How does a protein grip a surface that is greasy in one place, charged in the next and edged with backbone that would otherwise bond to water? This site on a dTTP/UTP pyrophosphatase from an unclassified Spirochaetota bacterium poses that problem across helix, strand and loop. The binder is a nanobody, whose framework carries three variable loops, CDR1 to CDR3. Every structure and binding outcome here is a computational estimate, and none has been measured.

Target sequence: MDTIVLASKSPRRSEILKQLNIPYIVFSVSVEENIKKENNRHLIPSVINISRKKTLVAACSFSNGLVIGVDTVVYFQRRVFGKPESEEQALKFLRMLSGNRHSVISGITVYSVSDDMSYSSFSVTDVYFHKISETLLQRYIEQGEWAGKAGGYGIQGNAALFVKRIIGSFYNVVGLPVEELYRLLNRFNYFESEGTYRPIKNV

Starting nanobody: QVQLQESGGGLVQAGGSLRLSCAASGNVSGIKIMGWYRQAPGKEREFVAAISRSGLTAYADSVKGRFTISRDNAKNTVYLQMNSLKPEDTAVYYCASGSPDYWGQGTQVTVSS

In silico complex, binder last:
């Protein structure tokens, strides 16, 4: 049966697959990820295209498998918020998101190496923040959880206090749109194939 | 066992063109995707382009619009057409395919000002 290959270095995406009892290996090579941050008319096609590029790059190293590629951005007020380059930028992002609704947008692709076939999709989740005091934002930044995360926050940690509500997929906000992954893996009959998906049994 | 042999490298002036080839031989029946990576002195090896047997392609952003990857499945050969070359494209270019790590020996591309 086909091995799942996660074409991502994100520990959050790896942990989600582990929690779902989906066996996987991690494989990713350096790929330039350029999204036009000031041009939002093509955002969804862009995140899908980046997710697809990640699968093909990783698949160069495999003779079989189902390769998962994902690209996730935070979108607010016609701007894409990527991973902050500094504490100052992270704080700026959070000040802008405070008291407002933003969107977490992911593109996802599953590519079958043996079939030479892919399916792609996208996920959009709205996240509503409370109005957050400057003191609390400063303390959050000092803790370092902002590093490596689009929009400067991770919902699984202390930023859970910032979130008023979510409309969409929680796991998409974490970094892996599980609802779309399920649909794409079903296109390959992954969950119905004998010996592929096996939930962990209690002993 | 798969052997990958690159060819077509050389010295070219900025703005010029080169065409790289990579021929695969040996037990090639399992090869689905072939691609190109490059490594400049003192830098990590980086992805350039890949093509699947059915013609799906991916390009690094730094080469998109200037490089074109193509494939002749009957000859088990991939080509990299490199146009509008820049000094930043100077590197050893490696062909890669499959797993385990099938890599060629590399071909030098040097782009002068």
């Amino acid at each position: 049966m086909d091995t799942i290959v996660l074409a991502s270095k994100s520990p959050r995406r790896s942990e989600i697959l582990k929690q779902l009892n989906i066996p996987y290996i991690v494989f990713s090579v350096s790929v330039e990820e350029n999204i036009k941050k000031e041009n939002n008319r093509h955002l969804i096609p862009s995140v899908i295209n980046i997710s697809r590029k990640k699968t093909l790059v990783a698949a160069c190293s495999f003779s079989n498998g189902l390769v998962i590629g994902v690209d996730t951005v935070v979108y607010f007020q016609r701007r894409v918020f990527g991973k902050p380059e500094s504490e100052e930028q992270a704080l700026k992002f959070l000040r802008m998101l405070s008291g407002n609704r933003h969107s977490v947008i992911s593109g996802i692709t599953v590519y079958s190496v043996s079939d030479d076939m892919s399916y792609s999709s996208f996920s959009v989740t709205d996240v509503y923040f409370h109005k957050i005091s400057e003191t609390l934002l400063q303390r959050y930044i000092e803790q370092g959880e902002w590093a490596g995360k689009a929009g400067g926050y991770g919902i699984q940690g202390n930023a859970a206090l910032f979130v008023k509500r979510i409309i969409g997929s929680f796991y998409n906000v974490v970094g892996l749109p599980v609802e779309e992954l399920y649909r794409l893996l079903n296109r390959f009959n992954y969950f119905e194939s004998e010996g592929t998906y096996r939930p962990i049994k209690n002993v | 066992q798969v052997q990958l042999q690159e060819s077509g490298g050389g010295l070219v002036q900025a703005g010029g063109s080169l065409r790289l080839s990579c021929a695969a031989s040996g037990n090639v029946s399992g090869i689905k995707i072939m691609g190109w990576y490059r490594q400049a002195p003192g830098k990590e090896r980086e992805f350039v382009a890949a093509i699947s047997r059915s013609g799906l392609t991916a390009y690094a952003d730094s080469v998109k619009g200037r490089f074109t990857i193509s494939r002749d499945n009957a000859k088990n050969t991939v080509y990299l057409q490199m146009n509008s070359l820049k000094p930043e494209d100077t590197a050893v270019y490696y062909c890669a395919s499959g797993s385990p790590d099938y890599w060629g020996q590399g071909t030098q591309v040097t782009v002068s000002s």

Residues are numbered sequentially along each chain, without an antibody scheme. Each mutant is made from the working design, the best so far, and compared with it.

## Glycine at 99

What happens when S99G strips a side chain from CDR3? Predicted affinity increases, and this mutant becomes the working design. Serine and glycine both only graze the target's S61, F62 and S63, so the contacts do not explain the gain. Glycine's backbone freedom may help the loop settle in this particular sequence.

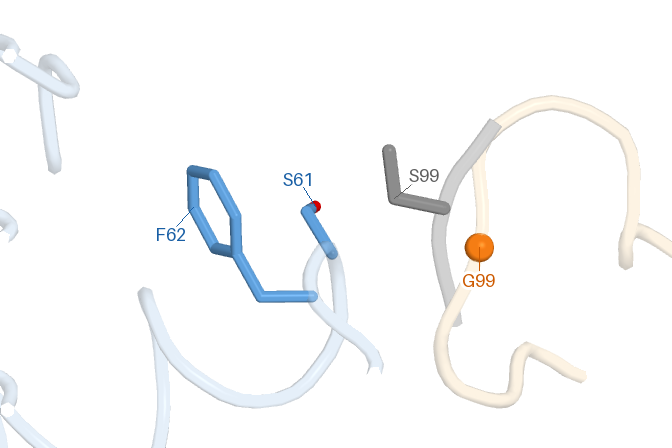
S99G near target S61 and F62, with the old side chain in gray, the new residue in orange and the target's residues in blue. These views use one predicted model apiece and draw its polar contacts as dashes; the discussion ignores those that don't recur across predictions.

## Tyrosine at 50

How does an aromatic ring fare in CDR2, with A50Y? It scores far below the working design and is dropped. The alanine lightly brushes the target's L56 and C60, whereas the tyrosine mutant yields no reliable model of the complex. Light contact need not mean spare room, and the ring probably does not fit.

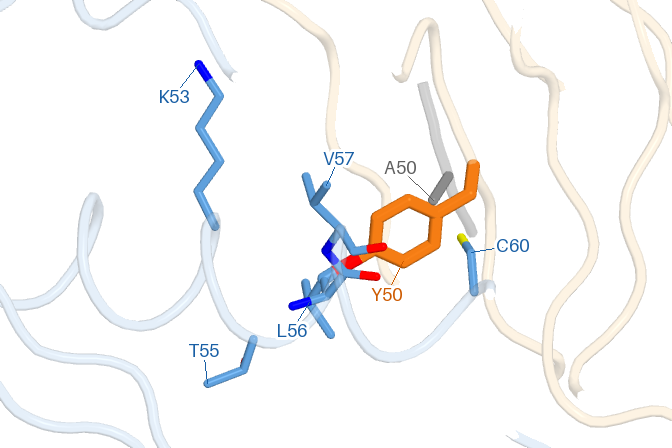
A50Y beside target K53, L56, V57 and C60.

## Leucine at 33, isoleucine at 98

What if I33L in CDR1 is paired with G98I in CDR3? Predicted affinity decreases sharply, and neither is kept. The binder's I33 nestles against target L56, A59, C60 and Y111, while its G98 hydrogen-bonds to C60, backbone to backbone. The mutant cannot be placed on the target with confidence. Either new shape could disturb a close fit, but we cannot separate their effects.

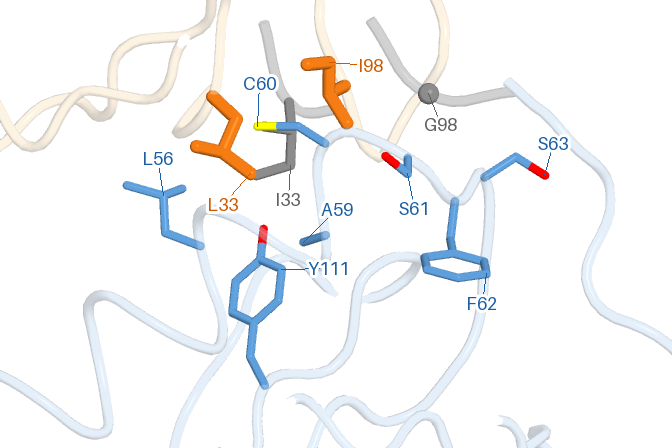
I33L and G98I with target residues including L56, A59, C60 and Y111.

## Valine at 33, proline at 101

And if I33V shortens that CDR1 side chain while D101P puts proline into CDR3? This pair scores above the working design and is carried forward. Valine gives up target L56 but still rests against A59, C60 and Y111. Proline leans on target S61, where the aspartate has no steady partner. Added packing or a stiffer loop may help, though the credit belongs to the pair.

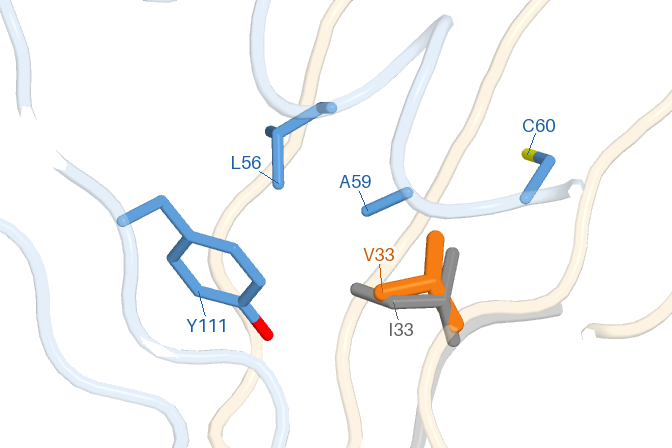
I33V among target L56, A59, C60 and Y111.

## A threonine and two tyrosines

What comes of S52T in CDR2 together with G98Y and G99Y in CDR3? The result is a large decrease in predicted affinity, so the working design stands. Beforehand, binder S52 hydrogen-bonds to target D116, and G98 and G99 pair their backbones with those of target C60 and S61. Afterward, no dependable binding arrangement emerges. Bulky rings might obstruct that backbone pairing, although the threonine could also contribute.

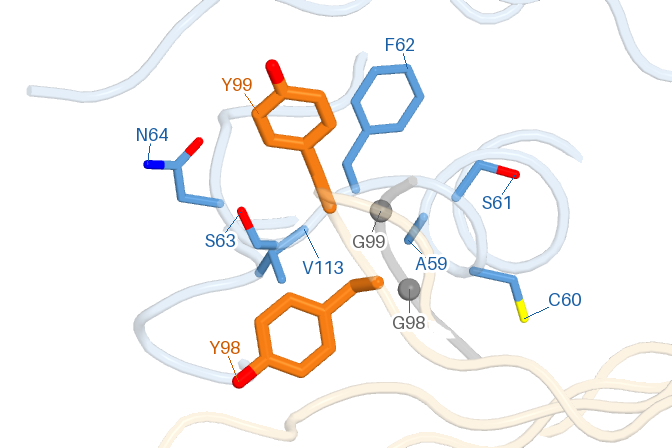
G98Y and G99Y along the target stretch from A59 to N64.

## Leucine at 101

Does P101L, exchanging one nonpolar CDR3 residue for another, make a difference? It does: the mutant scores below the working design, and proline stays. Proline sits against target S61, while leucine only skims C60 and S61. Proline's ring also restrains the backbone, which may matter as much as the contact.

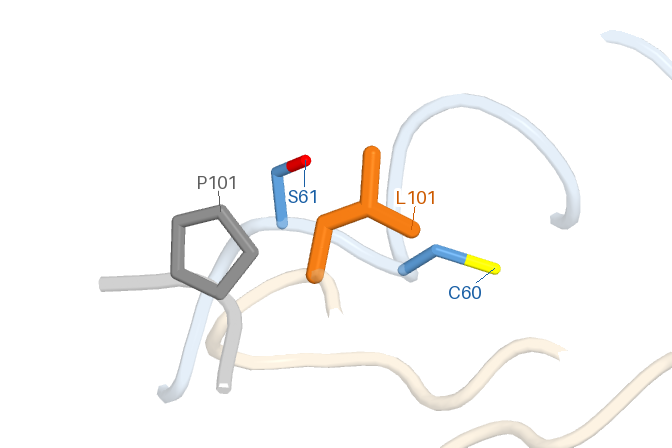
P101L next to target C60 and S61.

## A threonine and two lysines

What should we expect from V33T in CDR1 with S52K and Y59K in CDR2? Predicted affinity is about unchanged, and the mutations are not adopted. Threonine trades valine's nonpolar contacts for a hydrogen bond to target D116. Binder K52 replaces serine's hydrogen bond to D116 with a salt bridge and lies against target L56. Binder K59 loses the backbone bond to target K53 and merely grazes V31 and E32.

The whole nanobody shifts. Its K32 moves from target V113 to D116, its Y37 reaches target V57 and C60, and its R53 and S54 lose their backbone bonds to D116. The gains and losses apparently cancel.

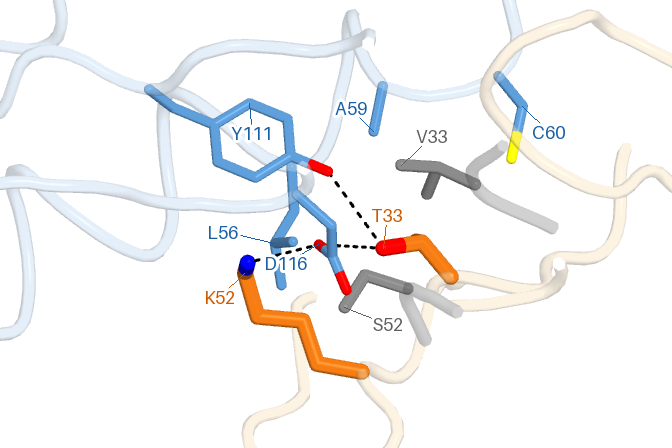
V33T and S52K with target L56, A59, C60, Y111 and D116.

## Glutamate at 58, leucine at 101

How does A58E, a negative charge in CDR2, fare alongside P101L? Predicted affinity decreases, and both are set aside. Glutamate keeps alanine's contacts with target K53 and L56 and adds a salt bridge to R52, while leucine, like proline, meets target S61. However, binder R53 and T57 lose their backbone bonds to target D116 and R52, and binder L56 parts from target Y111. Since P101L is unfavorable alone, we cannot pin the decline on glutamate.

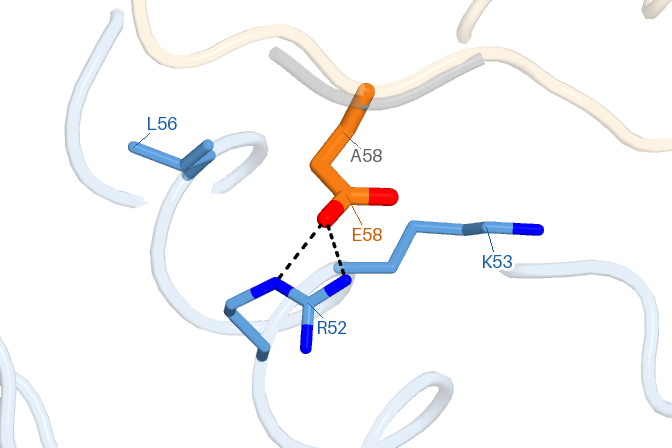
A58E beside target R52, K53 and L56.

## Tyrosine at 98

What does G98Y do by itself? It scores far below the working design, so glycine remains. Tyrosine preserves the backbone bond to target C60 and adds packing against C60, F62 and S63, while binder V33 loses touch with target A59. That loss hardly explains so large a drop. Perhaps a bulky residue strains this part of CDR3, which would also fit the earlier mutants containing G98I or G98Y.

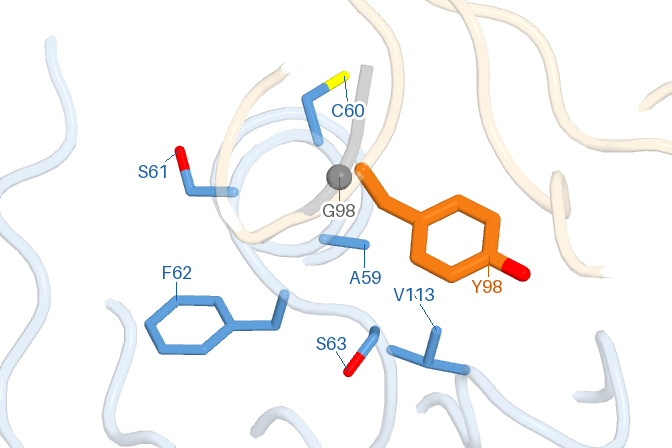
G98Y with target residues including A59, C60, F62 and S63.

## Leucine at 33, arginine at 52

Where do the larger side chains of V33L in CDR1 and S52R in CDR2 take us? Predicted affinity decreases steeply, and the pair is discarded. Valine fits against target A59, C60 and Y111, and serine bonds to D116, but their replacements give no trustworthy complex. Crowding is plausible. Both mutants with leucine at 33 fare badly, though neither isolates it.

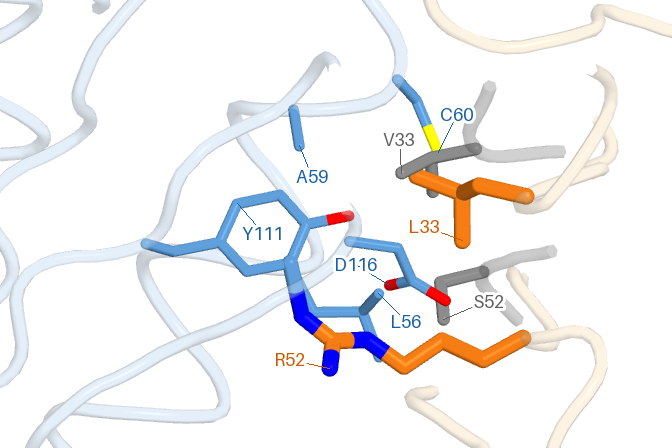
V33L and S52R near target A59, C60, Y111 and D116.

## Glycine at 97

What follows from S97G, another serine-to-glycine exchange in CDR3? This mutant scores far above the working design and takes its place. Either residue makes only glancing contact with target C60, so look at the rest of the interface. The backbones of binder G30 and G99 now hydrogen-bond to target S63, and G98 bonds to the backbone of target F62, although binder R53 loses its bond to D116. Glycine seems to act indirectly, letting the loop line up with the target.

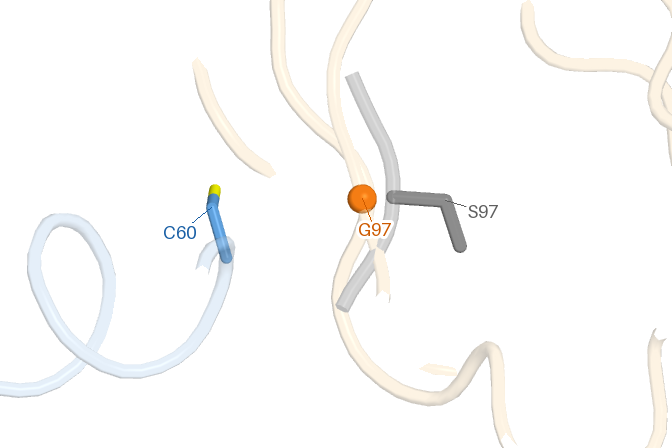
S97G beside target C60.

## Isoleucine at 30, serine at 99

What if two glycines gain side chains, through G30I in CDR1 and G99S in CDR3? The mutant scores about level with the working design, which is retained. Isoleucine keeps the bond to target S63, made through the backbone. Serine gives up its position's backbone bond to S63 but settles against F62 and S63, possibly an even exchange.

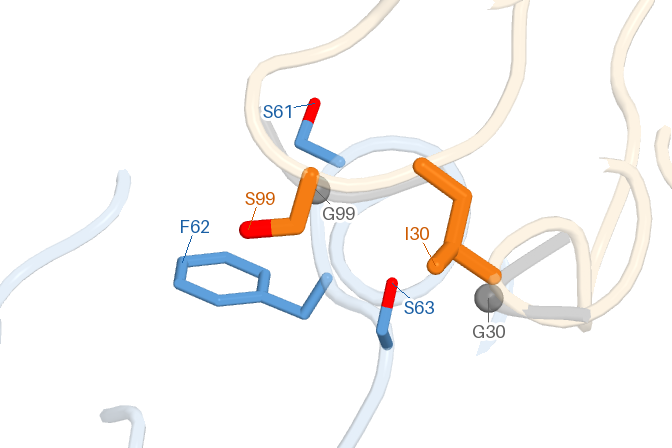
G30I and G99S around target S61, F62 and S63.

## Aspartate at 58

How does the shorter acid fare in CDR2, with A58D alone? Predicted affinity decreases greatly, and alanine stays. Aspartate still lies against target K53 and L56 but makes no salt bridge. Binder K64 now sits close to the like-charged target K53, and binder G30 and G99 lose their bonds to target S63. Partly burying an unpaired charge is probably costly, and the disturbance appears to spread to the other loops.

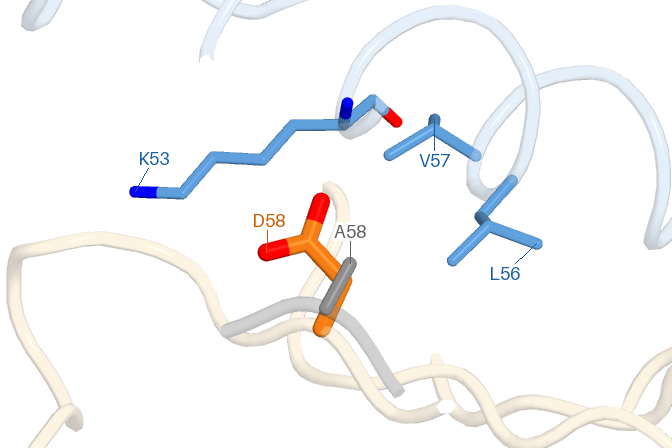
A58D against target K53, L56 and V57.

## Positions 28, 58 and 101

What happens when A58E and P101L return in the present design, joined by V28T in CDR1? The trio scores below the working design and is not kept. Neither residue at 28 has a steady target partner. Glutamate again adds a salt bridge to target R52, and leucine contacts C60 as well as S61. Yet the backbone bonds from binder G30, G98 and G99 to target F62 and S63 disappear, which may outweigh those additions.

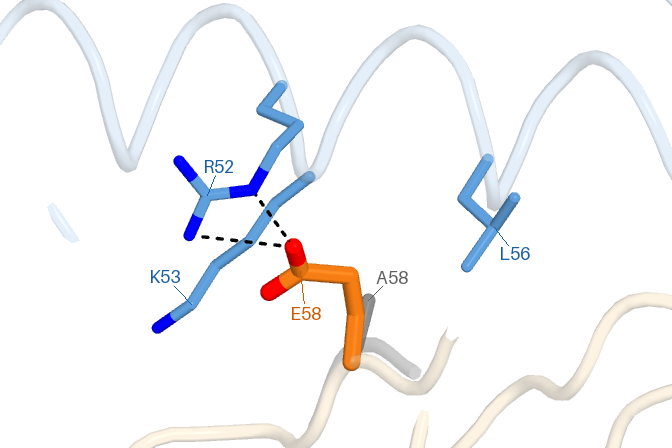
A58E with target R52, K53 and L56.

## Positions 34, 57 and 99

What about a change in each loop, with M34V, T57S and G99S? Predicted affinity increases, and all three are adopted. Valine, like methionine, scarcely reaches target C60, and binder S57 preserves threonine's backbone bond to target R52. S99 again swaps a backbone bond for packing against target F62 and S63. These contacts do not reveal which mutation helps, and the earlier gain from S99G cautions against crediting that serine.

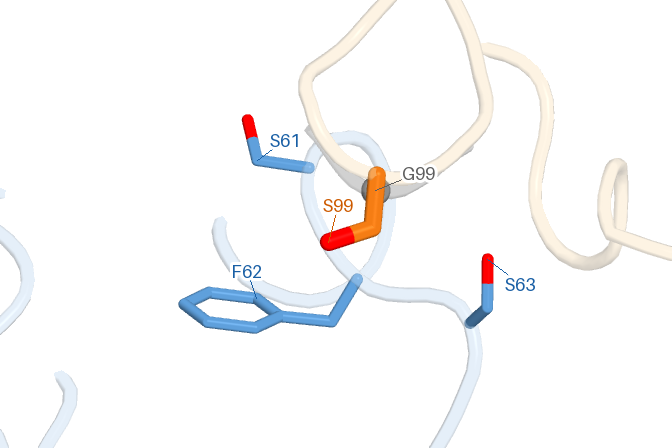
G99S beside target S61, F62 and S63.

## The resulting design

This last mutant is the best overall, scoring far above the start with a confidently predicted interface. It carries I33V, M34V, T57S, S97G and D101P, with position 99 back at serine.

Final nanobody: QVQLQESGGGLVQAGGSLRLSCAASGNVSGIKVVGWYRQAPGKEREFVAAISRSGLSAYADSVKGRFTISRDNAKNTVYLQMNSLKPEDTAVYYCAGGSPPYWGQGTQVTVSS

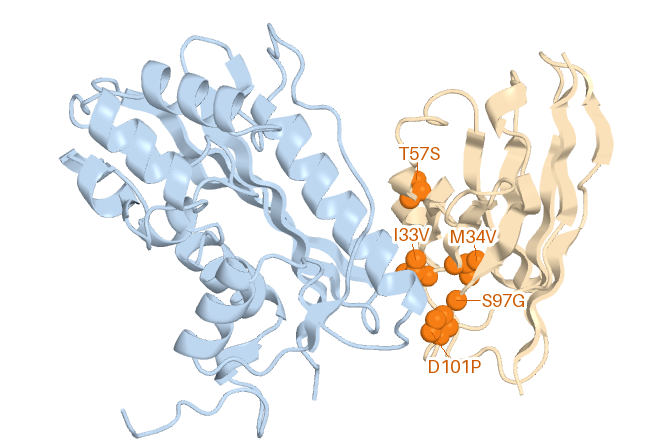
The final complex, with the target in pale blue, the binder in pale orange and side chains that differ from the start as orange spheres.

So what does this target want from a binder? Along its C60 to S63 stretch, the predictions favor a close backbone approach by CDR3, with glycine at binder positions 97 and 98 and proline at 101. Position 99 accepts glycine or serine, depending on context.

Against the target's helix and Y111, they favor compact nonpolar side chains at binder V33, A50 and A58, supported by the binder's F47 and L56, which are never varied. Polar contacts complete the modelled interface: binder S52, R53 and S54 hydrogen-bond to target D116, the backbones of binder S57 and Y59 engage target R52 and K53, and binder D61 forms a salt bridge with that lysine.

The predictions argue against bulk at binder positions 50 and 98, aspartate at 58 and leucine at 101, and less certainly against leucine at 33. They favor preserving the close fit over adding a ring or a salt bridge at its expense.